Designing a minibinder for a MoxR-like ATPase

One phenylalanine stands out on the target, a MoxR-like ATPase from the Terrabacteria group: the strand and two helices of the starting 71-residue minibinder converge on it. All structures and binding outcomes here are computed, not measured.

Target sequence: MLLIDETDKADIEIEGLLLEVLSDFAVTVPELGTLTATRAPFVLLTSNATRELSEALKRRCLYLHIDFPTPELERRILLSRVPELPEHFAEELVRIIGVLRGMQLKKVPSIAETIDWGHTVLALGLDTIDDAVVAATLGVVLKHQSDQQRATGELRLN

Starting binder: SSLRDLVNAGFVRLSGVGPYTIYVASRDEEAMRVFVRAVMRRLEEPVVDYADLLRVLREALDEVERWWERQ

This is the structural model for those sequences.
């Protein structure tokens, strides 16, 4: 059994790897060479990139998609990880995160960024989350300058 | 029709750290079903980072291996 983590790699040989596993009961891994299984292989590949595989491969492999949490689930996670955060702050941060995820950004914020944002806002000791707070803290959740500029415009923070 | 067709068509959607795509390659369709069910069960509770996702995937692989030993 084999788990291949491809999250940060630009390697695009996924289709060749899957064909090798399905055809030859073998897998070739960079640095390890060809691994031949004595039992039918079971290979997982994780990726944050969307890939289109040929129709032949689509019928022979499973694609398991893991989406962002629902707003309700994300709010529960946020309050669990930042328990001193007021519930209405958690609701507002989750709402804004959902809006950001619809903006066609270069790097869409994950739940990890939502949690970091919760810690940051809590540390500021605020009564409310307003446009000035969002503008001042946007860099916690958006790491690309172009993403911050797009979000500032579309959220009308200026 | 089959679990594979439903999953690949997006009828089975998981919630968690996302977005990620997990490509599952095996010629043993029942093993793939065991794996998917094990992942779905474990992700009923949220995971918050990629390391936790990998742990869930490894635990699901272990479940497939235990299932194989009983066959």
């Amino acid at each position: 059994m084999l788990l291949i983590d491809e999250t940060d790699k630009a390697d695009i040989e996924i289709e060749g790897l899957l064909l090798e596993v399905l055809s030859d009961f073998a897998v070739t891994v960079p640095e390890l060479g060809t691994l031949t299984a004595t039992r039918a292989p079971f290979v997982l590949l994780t990726s944050n990139a969307t890939r289109e595989l040929s129709e032949a491969l689509k019928r022979r492999c499973l694609y398991l998609h893991i989406d962002f949490p629902t707003p309700e689930l994300e709010r529960r996670i946020l309050l669990s990880r930042v328990p001193e955060l007021p519930e209405h702050f958690a609701e507002e941060l989750v709402r804004i995160i959902g809006v950001l995820r619809g903006m066609q950004l270069k790097k869409v914020p994950s739940i990890a960024e939502t949690i970091d944002w919760g810690h940051t806002v809590l540390a500021l000791g605020l009564d409310t989350i307003d446009d000035a707070v969002v503008a001042a803290t946007l860099g916690v959740v958006l790491k690309h300058q172009s993403d911050q500029q797009r979000a500032t415009g579309e959220l009308r923070l200026n | 029709s089959s679990l594979r067709d439903l999953v690949n068509a997006g009828f089975v959607r998981l919630s968690g750290v996302g977005p990620y795509t997990i490509y599952v390659a095996s010629r043993d369709e029942e093993a793939m079903r065991v794996f998917v069910r094990a992942v779905m069960r474990r992700l009923e509770e949220p995971v918050v980072d990629y390391a936790d996702l990998l742990r869930v995937l490894r635990e699901a692989l272990d479940e497939v291996e235990r299932w194989w030993e009983r066959q």

That phenylalanine is target F42. The binder's strand runs between the target strands bearing V43 to S47 and L62 to I66, pairing with both. Each step mutates the current lead, initially the starting binder, and is compared with it.

Step 1. What does R to E at position 27 do? This binder loop arginine rests on target L22 and F25 and hydrogen-bonds to the L22 backbone. Result: Predicted affinity is about unchanged, and the lead stays. E27 keeps F25 and trades L22 for a salt bridge with target R60, which may offset the loss.

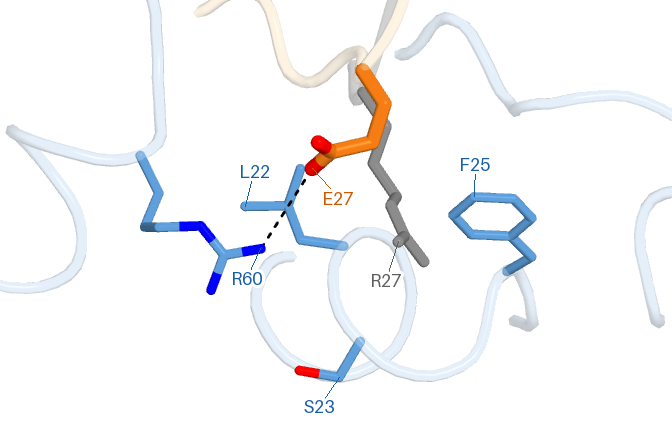
R to E at position 27 near target L22, F25 and R60, with the old side chain gray, the new one orange and target residues blue. Each close-up shows one of several predicted models, with close polar atoms joined by dashes; the text follows the consensus of the predictions, so the two can differ.

Step 2. How do R to I at position 13 and Y to F at position 23 fare together? Binder R13, in a loop, forms a salt bridge with target D67. Binder Y23, on the strand, lies against target L45, R51, L53 and Y63 and hydrogen-bonds to the R51 backbone. Result: The pair underperforms in silico and is dropped. The salt bridge and R51 contacts vanish, while I13 takes over binder L14's backbone bonds to target H65 and D67. Either mutation could be responsible.

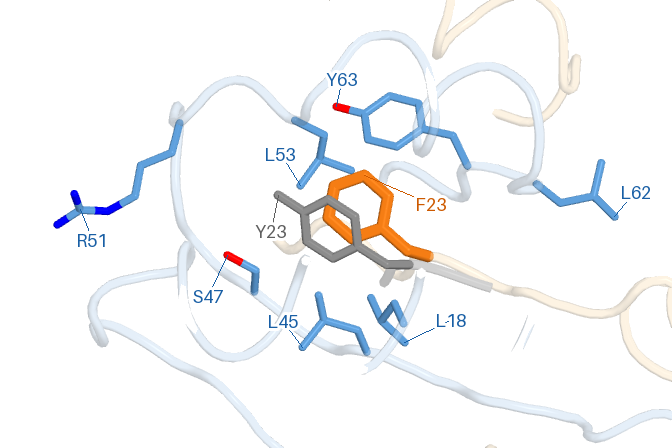
Y to F at position 23, with target L45, R51, L53 and Y63.

Step 3. What follows from V to I at position 24? This strand valine sits against target F42, L44 and L62. Result: Predicted binding holds steady, so the lead stands. I24 has the same partners, suggesting room for a slightly larger branched side chain.

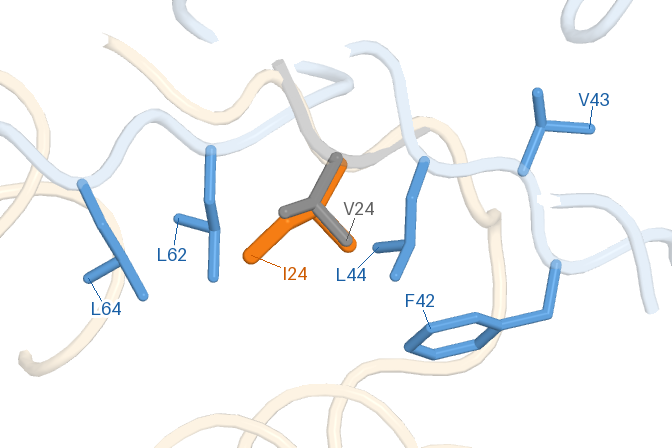
V to I at position 24, with target F42, L44 and L62.

Step 4. What about V to F at position 17 with V to Y at position 64? Binder loop residue V17 grazes target I66, S110 and I111, while V64, in the third helix, meets target M1 and F42. Result: Predicted affinity decreases, and neither is kept. F17 remains peripheral and Y64 makes no lasting contact. Losing the valine's nonpolar fit may be the cost, though the mutations are not separated.

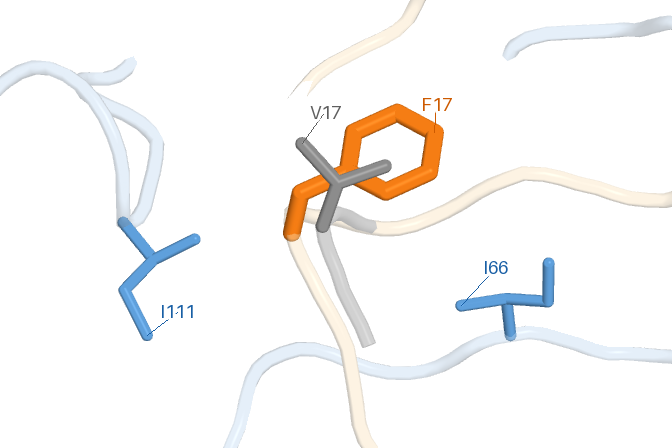
V to F at position 17, with target I66 and I111.

Step 5. How does the binder respond to F to D at position 35 and L to M at position 43? In its second helix, F35 covers target F42 and L44, and L43 touches target I66. Result: The pair is expected to reduce affinity sharply and is discarded. No reliable bound arrangement emerges, so new contacts are unknown. A charge on a nonpolar patch is a plausible cause, but M43 may contribute.

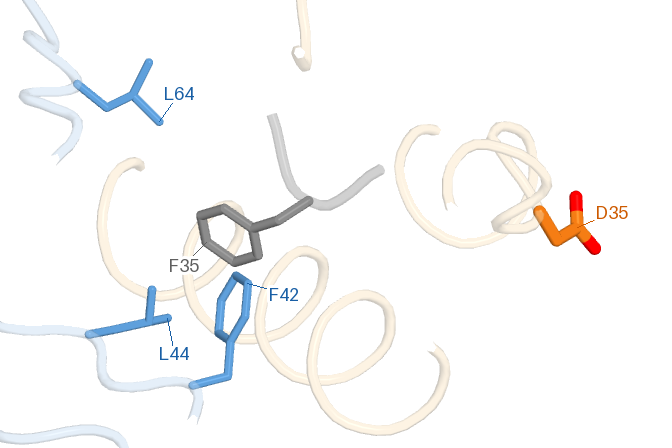
F to D at position 35, overlaid on the earlier design's pose, with target F42, L44 and L64.

Step 6. What happens with Y to D at position 50? This third-helix tyrosine both lies against and hydrogen-bonds to target D5, T7 and T46. Result: Predicted binding is much weaker, and the tyrosine stays. D50 has no stable target contact. It is probably too short to replace the ring and may be repelled by target D5.

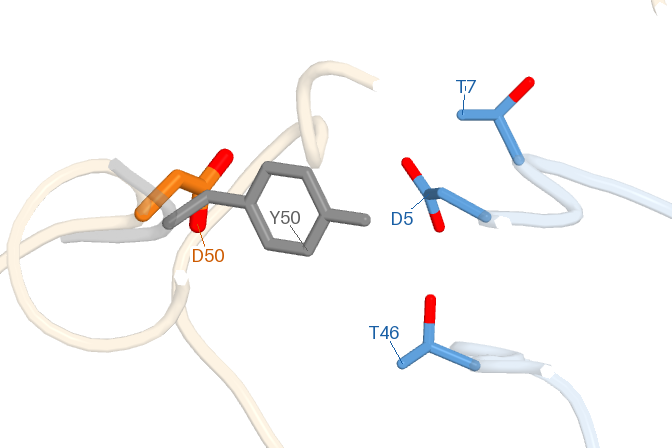
Y to D at position 50, with target D5, T7 and T46.

Step 7. What comes of V to P at position 17 and R to A at position 42? Binder V17 only brushes target I66, S110 and I111, and binder R42, in the second helix, has no consistent target partner. Result: The pair outperforms in silico and becomes the current lead. P17 stays marginal and A42 holds no target contact, so contacts do not explain the gain. Proline may stiffen the loop, or alanine may steady the helix.

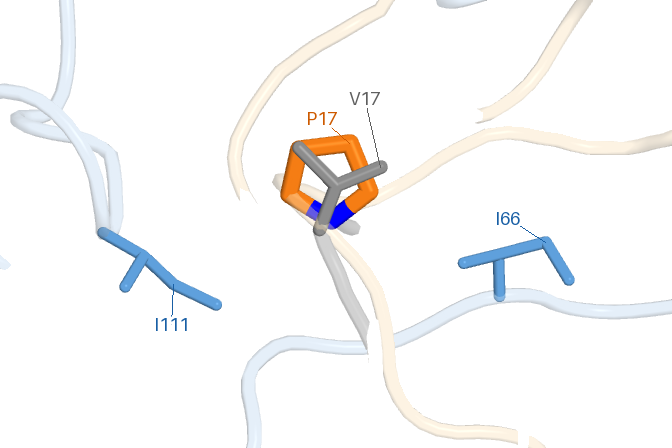
V to P at position 17, with target I66 and I111.

Step 8. What is the effect of L to N at position 54? This third-helix leucine skims target L3, D5 and T46. Result: Predicted affinity hardly moves, and the mutation is not adopted. N54 loses these faint contacts, which apparently contribute little.

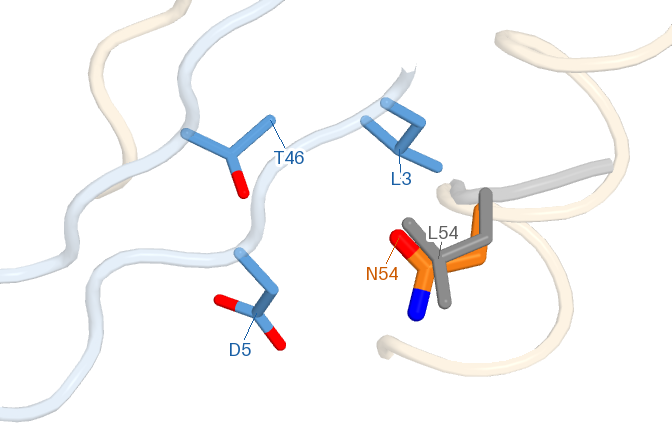
L to N at position 54, with target L3, D5 and T46.

Step 9. How does L to V at position 61 compare? Further along that helix, L61 rests on target M1, F42 and L44. Result: The variant ties with the lead in silico and is set aside. V61 keeps M1 and L44 but no longer reaches F42, perhaps tolerated because other binder residues still cover that ring.

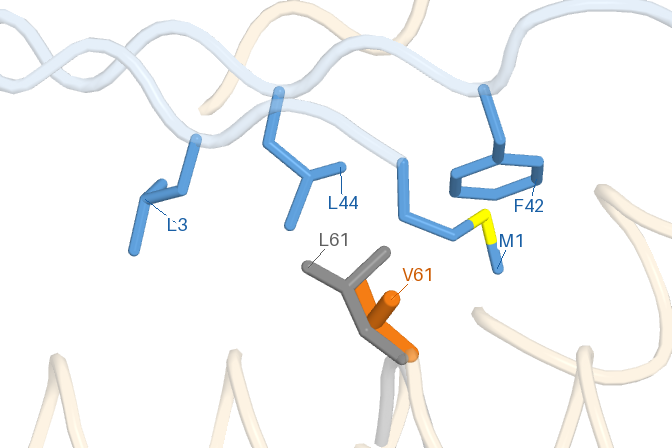
L to V at position 61, with target M1, F42 and L44.

Step 10. What does M to L at position 32 bring? This second-helix methionine contacts target F42. Result: The mutation is expected to enhance affinity and joins the current lead. L32 also contacts F42. Elsewhere, binder I22 regains target I66, and binder V48 exchanges target R81 for A112 and a hydrogen bond to S110. The less flexible leucine may seat the binder better, although its own contacts do not show why.

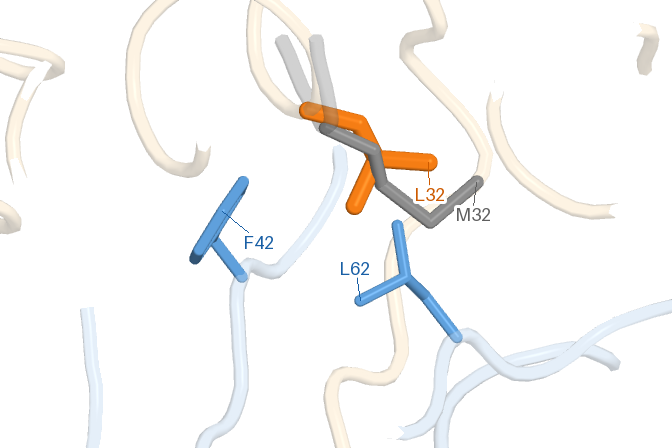
M to L at position 32, with target F42 and L62.

Step 11. What about S to A at position 15? This binder loop serine now leans on target P69. Result: Predicted binding is similar, leaving the lead as it is. A15 also touches P69, so the hydroxyl seems dispensable.

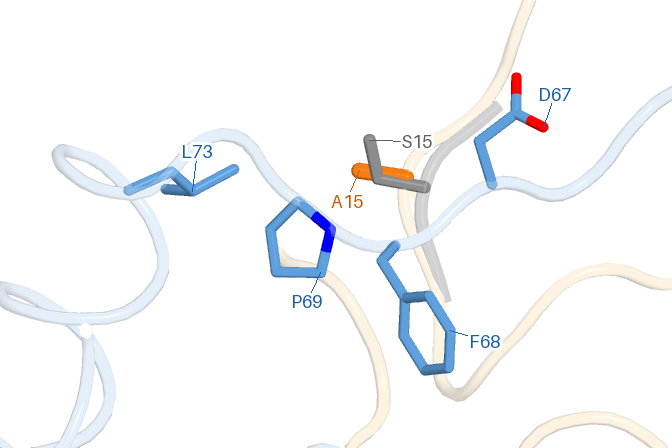
S to A at position 15, with target D67, F68 and P69.

Step 12. How do S to A at position 15 and V to I at position 24 behave in combination? Binder S15 touches target P69, and binder V24 meets target F42, L44 and L62. Result: Predicted affinity again stays level, and neither is carried forward. Those contacts persist and I24 also reaches target L64, showing that an added contact need not improve a prediction.

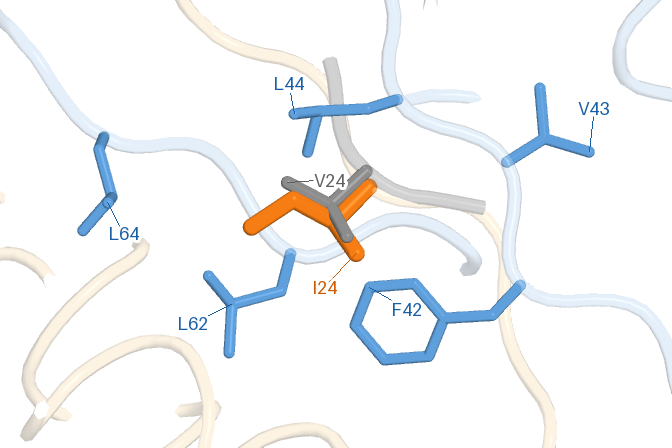
V to I at position 24, with target F42, L44, L62 and L64.

Step 13. What follows from L to A at position 57? This third-helix leucine lightly touches target L44 and T46. Result: Predicted affinity decreases, so leucine remains. A57 only grazes target L3, and binder V48 loses its bond to target S110. Leucine's bulk may support the packing of its neighbours, since its direct contacts seem too slight to explain the drop.

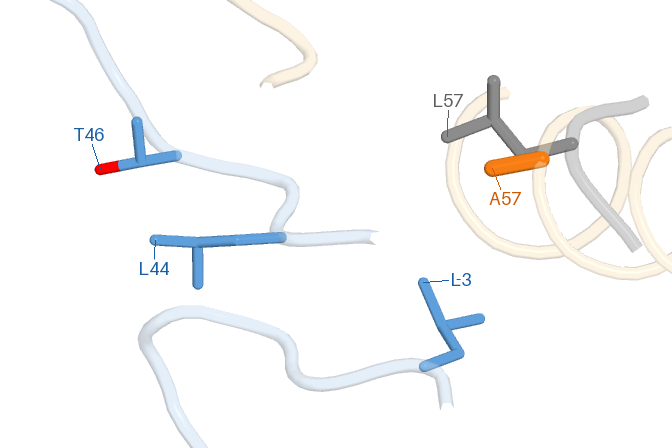
L to A at position 57, with target L3, L44 and T46.

Step 14. What does F to Q at position 35 do? The binder's ring lies on target F42 and L44. Result: The variant underperforms badly in silico and is rejected. Q35 holds no steady contact, and binder R4 and N8 lose contacts around target K58 to C61. Together with step 5, this suggests that the patch needs a large nonpolar partner, and that even an uncharged polar one suits it poorly.

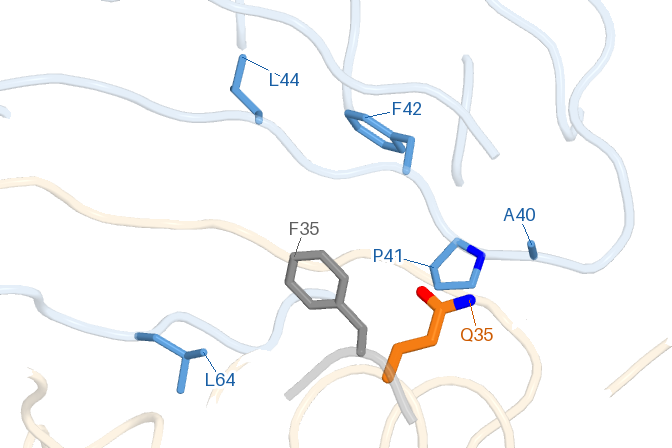
F to Q at position 35, with target F42, L44 and L64.

Step 15. What happens with A to G at position 25? This strand alanine nestles against target V21 and L22 and pairs with the V43 backbone. Result: Predicted binding is weaker, and the lead is retained. G25 keeps the pairing but loses the side-chain packing. The missing methyl group and glycine's flexibility probably both count.

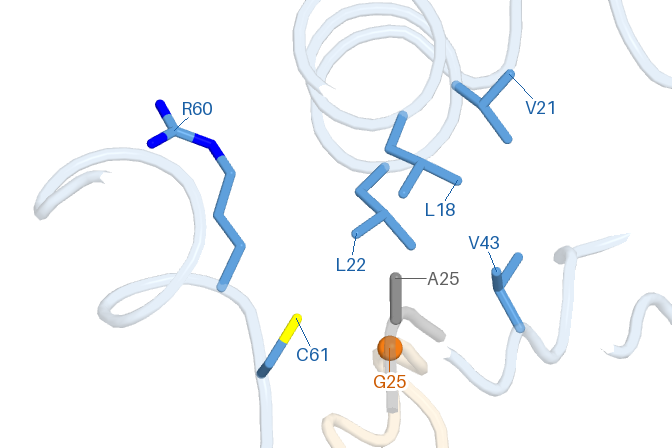
A to G at position 25, with target V21, L22 and V43.

Step 16. How does I to N at position 22 fare? This strand isoleucine contacts target T46, L64 and I66 and pairs with the L64 backbone. Result: The mutation is expected to reduce affinity and is not kept. N22 retains L64 and adds a hydrogen bond to its backbone, but loses T46 and I66. The bond apparently cannot repay the lost nonpolar packing.

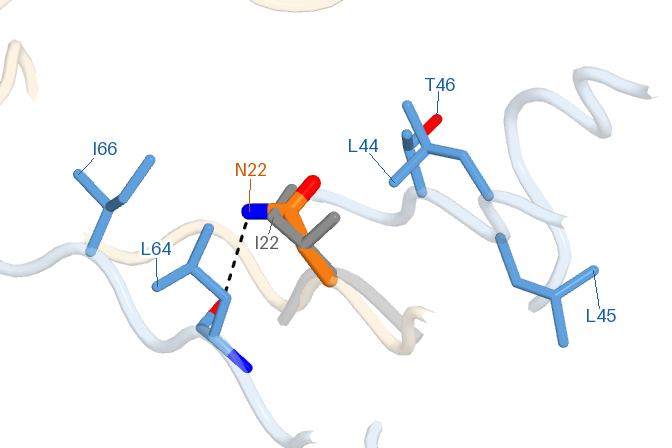
I to N at position 22, with target T46, L64 and I66.

Step 17. What comes of S to D at position 26 with L to Q at position 57? Binder S26, just past the strand, touches target F42, while binder L57 brushes target L44 and T46. Result: Predicted affinity falls, and the pair is dropped. D26 still meets F42 and Q57 rests on L44, placing polar groups against nonpolar ones. Losing L57 could matter, as in step 13, but neither mutation is isolated.

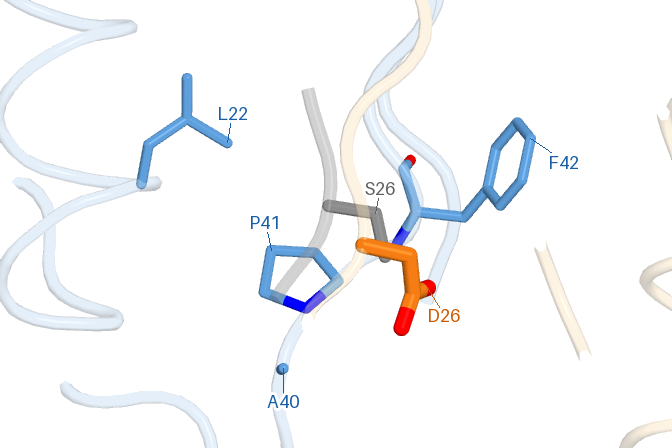
S to D at position 26, with target L22, P41 and F42.

Step 18. What is the effect of Y to N at position 23? The binder's tyrosine spans target I14, L45, L53 and Y63 and hydrogen-bonds to the R51 backbone. Result: The variant underperforms in silico, and the lead stands. N23 keeps its backbone pairing with L45, but its side chain meets only target L53 and C61. Asparagine is probably too small to fill this pocket or reach R51.

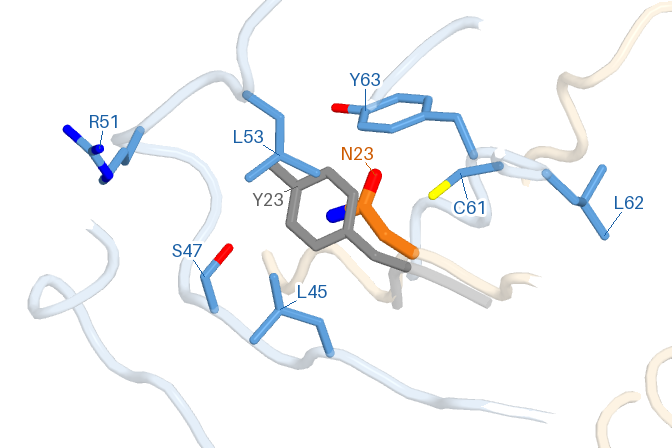
Y to N at position 23, with target L45, R51, L53, C61 and Y63.

The best design is the lead from step 10, carrying V to P at position 17, M to L at position 32 and R to A at position 42. Its modelled interface is confident, and its predicted binding is much stronger than the starting binder's.

Final binder: SSLRDLVNAGFVRLSGPGPYTIYVASRDEEALRVFVRAVMRALEEPVVDYADLLRVLREALDEVERWWERQ

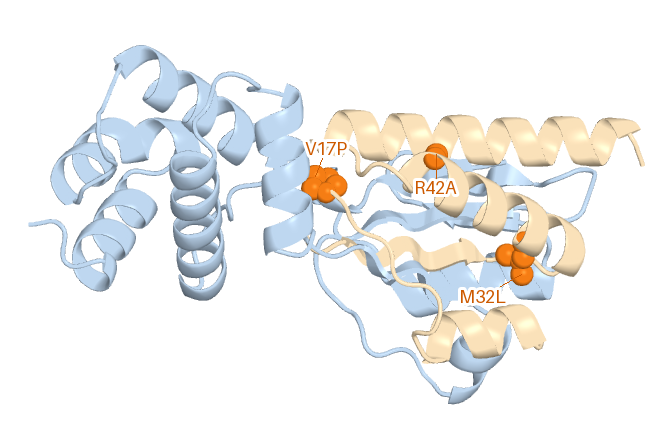
The final complex, with the target pale blue, the binder pale orange and side chains that differ from the start as orange spheres.

For this target, the predictions favor a binder strand that pairs with both flanking target strands and carries nonpolar side chains: isoleucine at 22 against target L64 and I66, valine or isoleucine at 24, and alanine at 25 against target V21 and L22. Aromatic residues appear to anchor the interface, with binder F35 over target F42 and L44, and binder Y23 and Y50 each combining ring packing with hydrogen bonding.

Around this core, the predictions favor leucine at binder positions 32 and 57, and proline at 17 together with alanine at 42. Positions 15, 27, 54 and 61 tolerate the substitutions tried. The changes to avoid are polar replacements at 35 and 50 above all, followed by asparagine at 22 or 23, glycine at 25 and alanine at 57.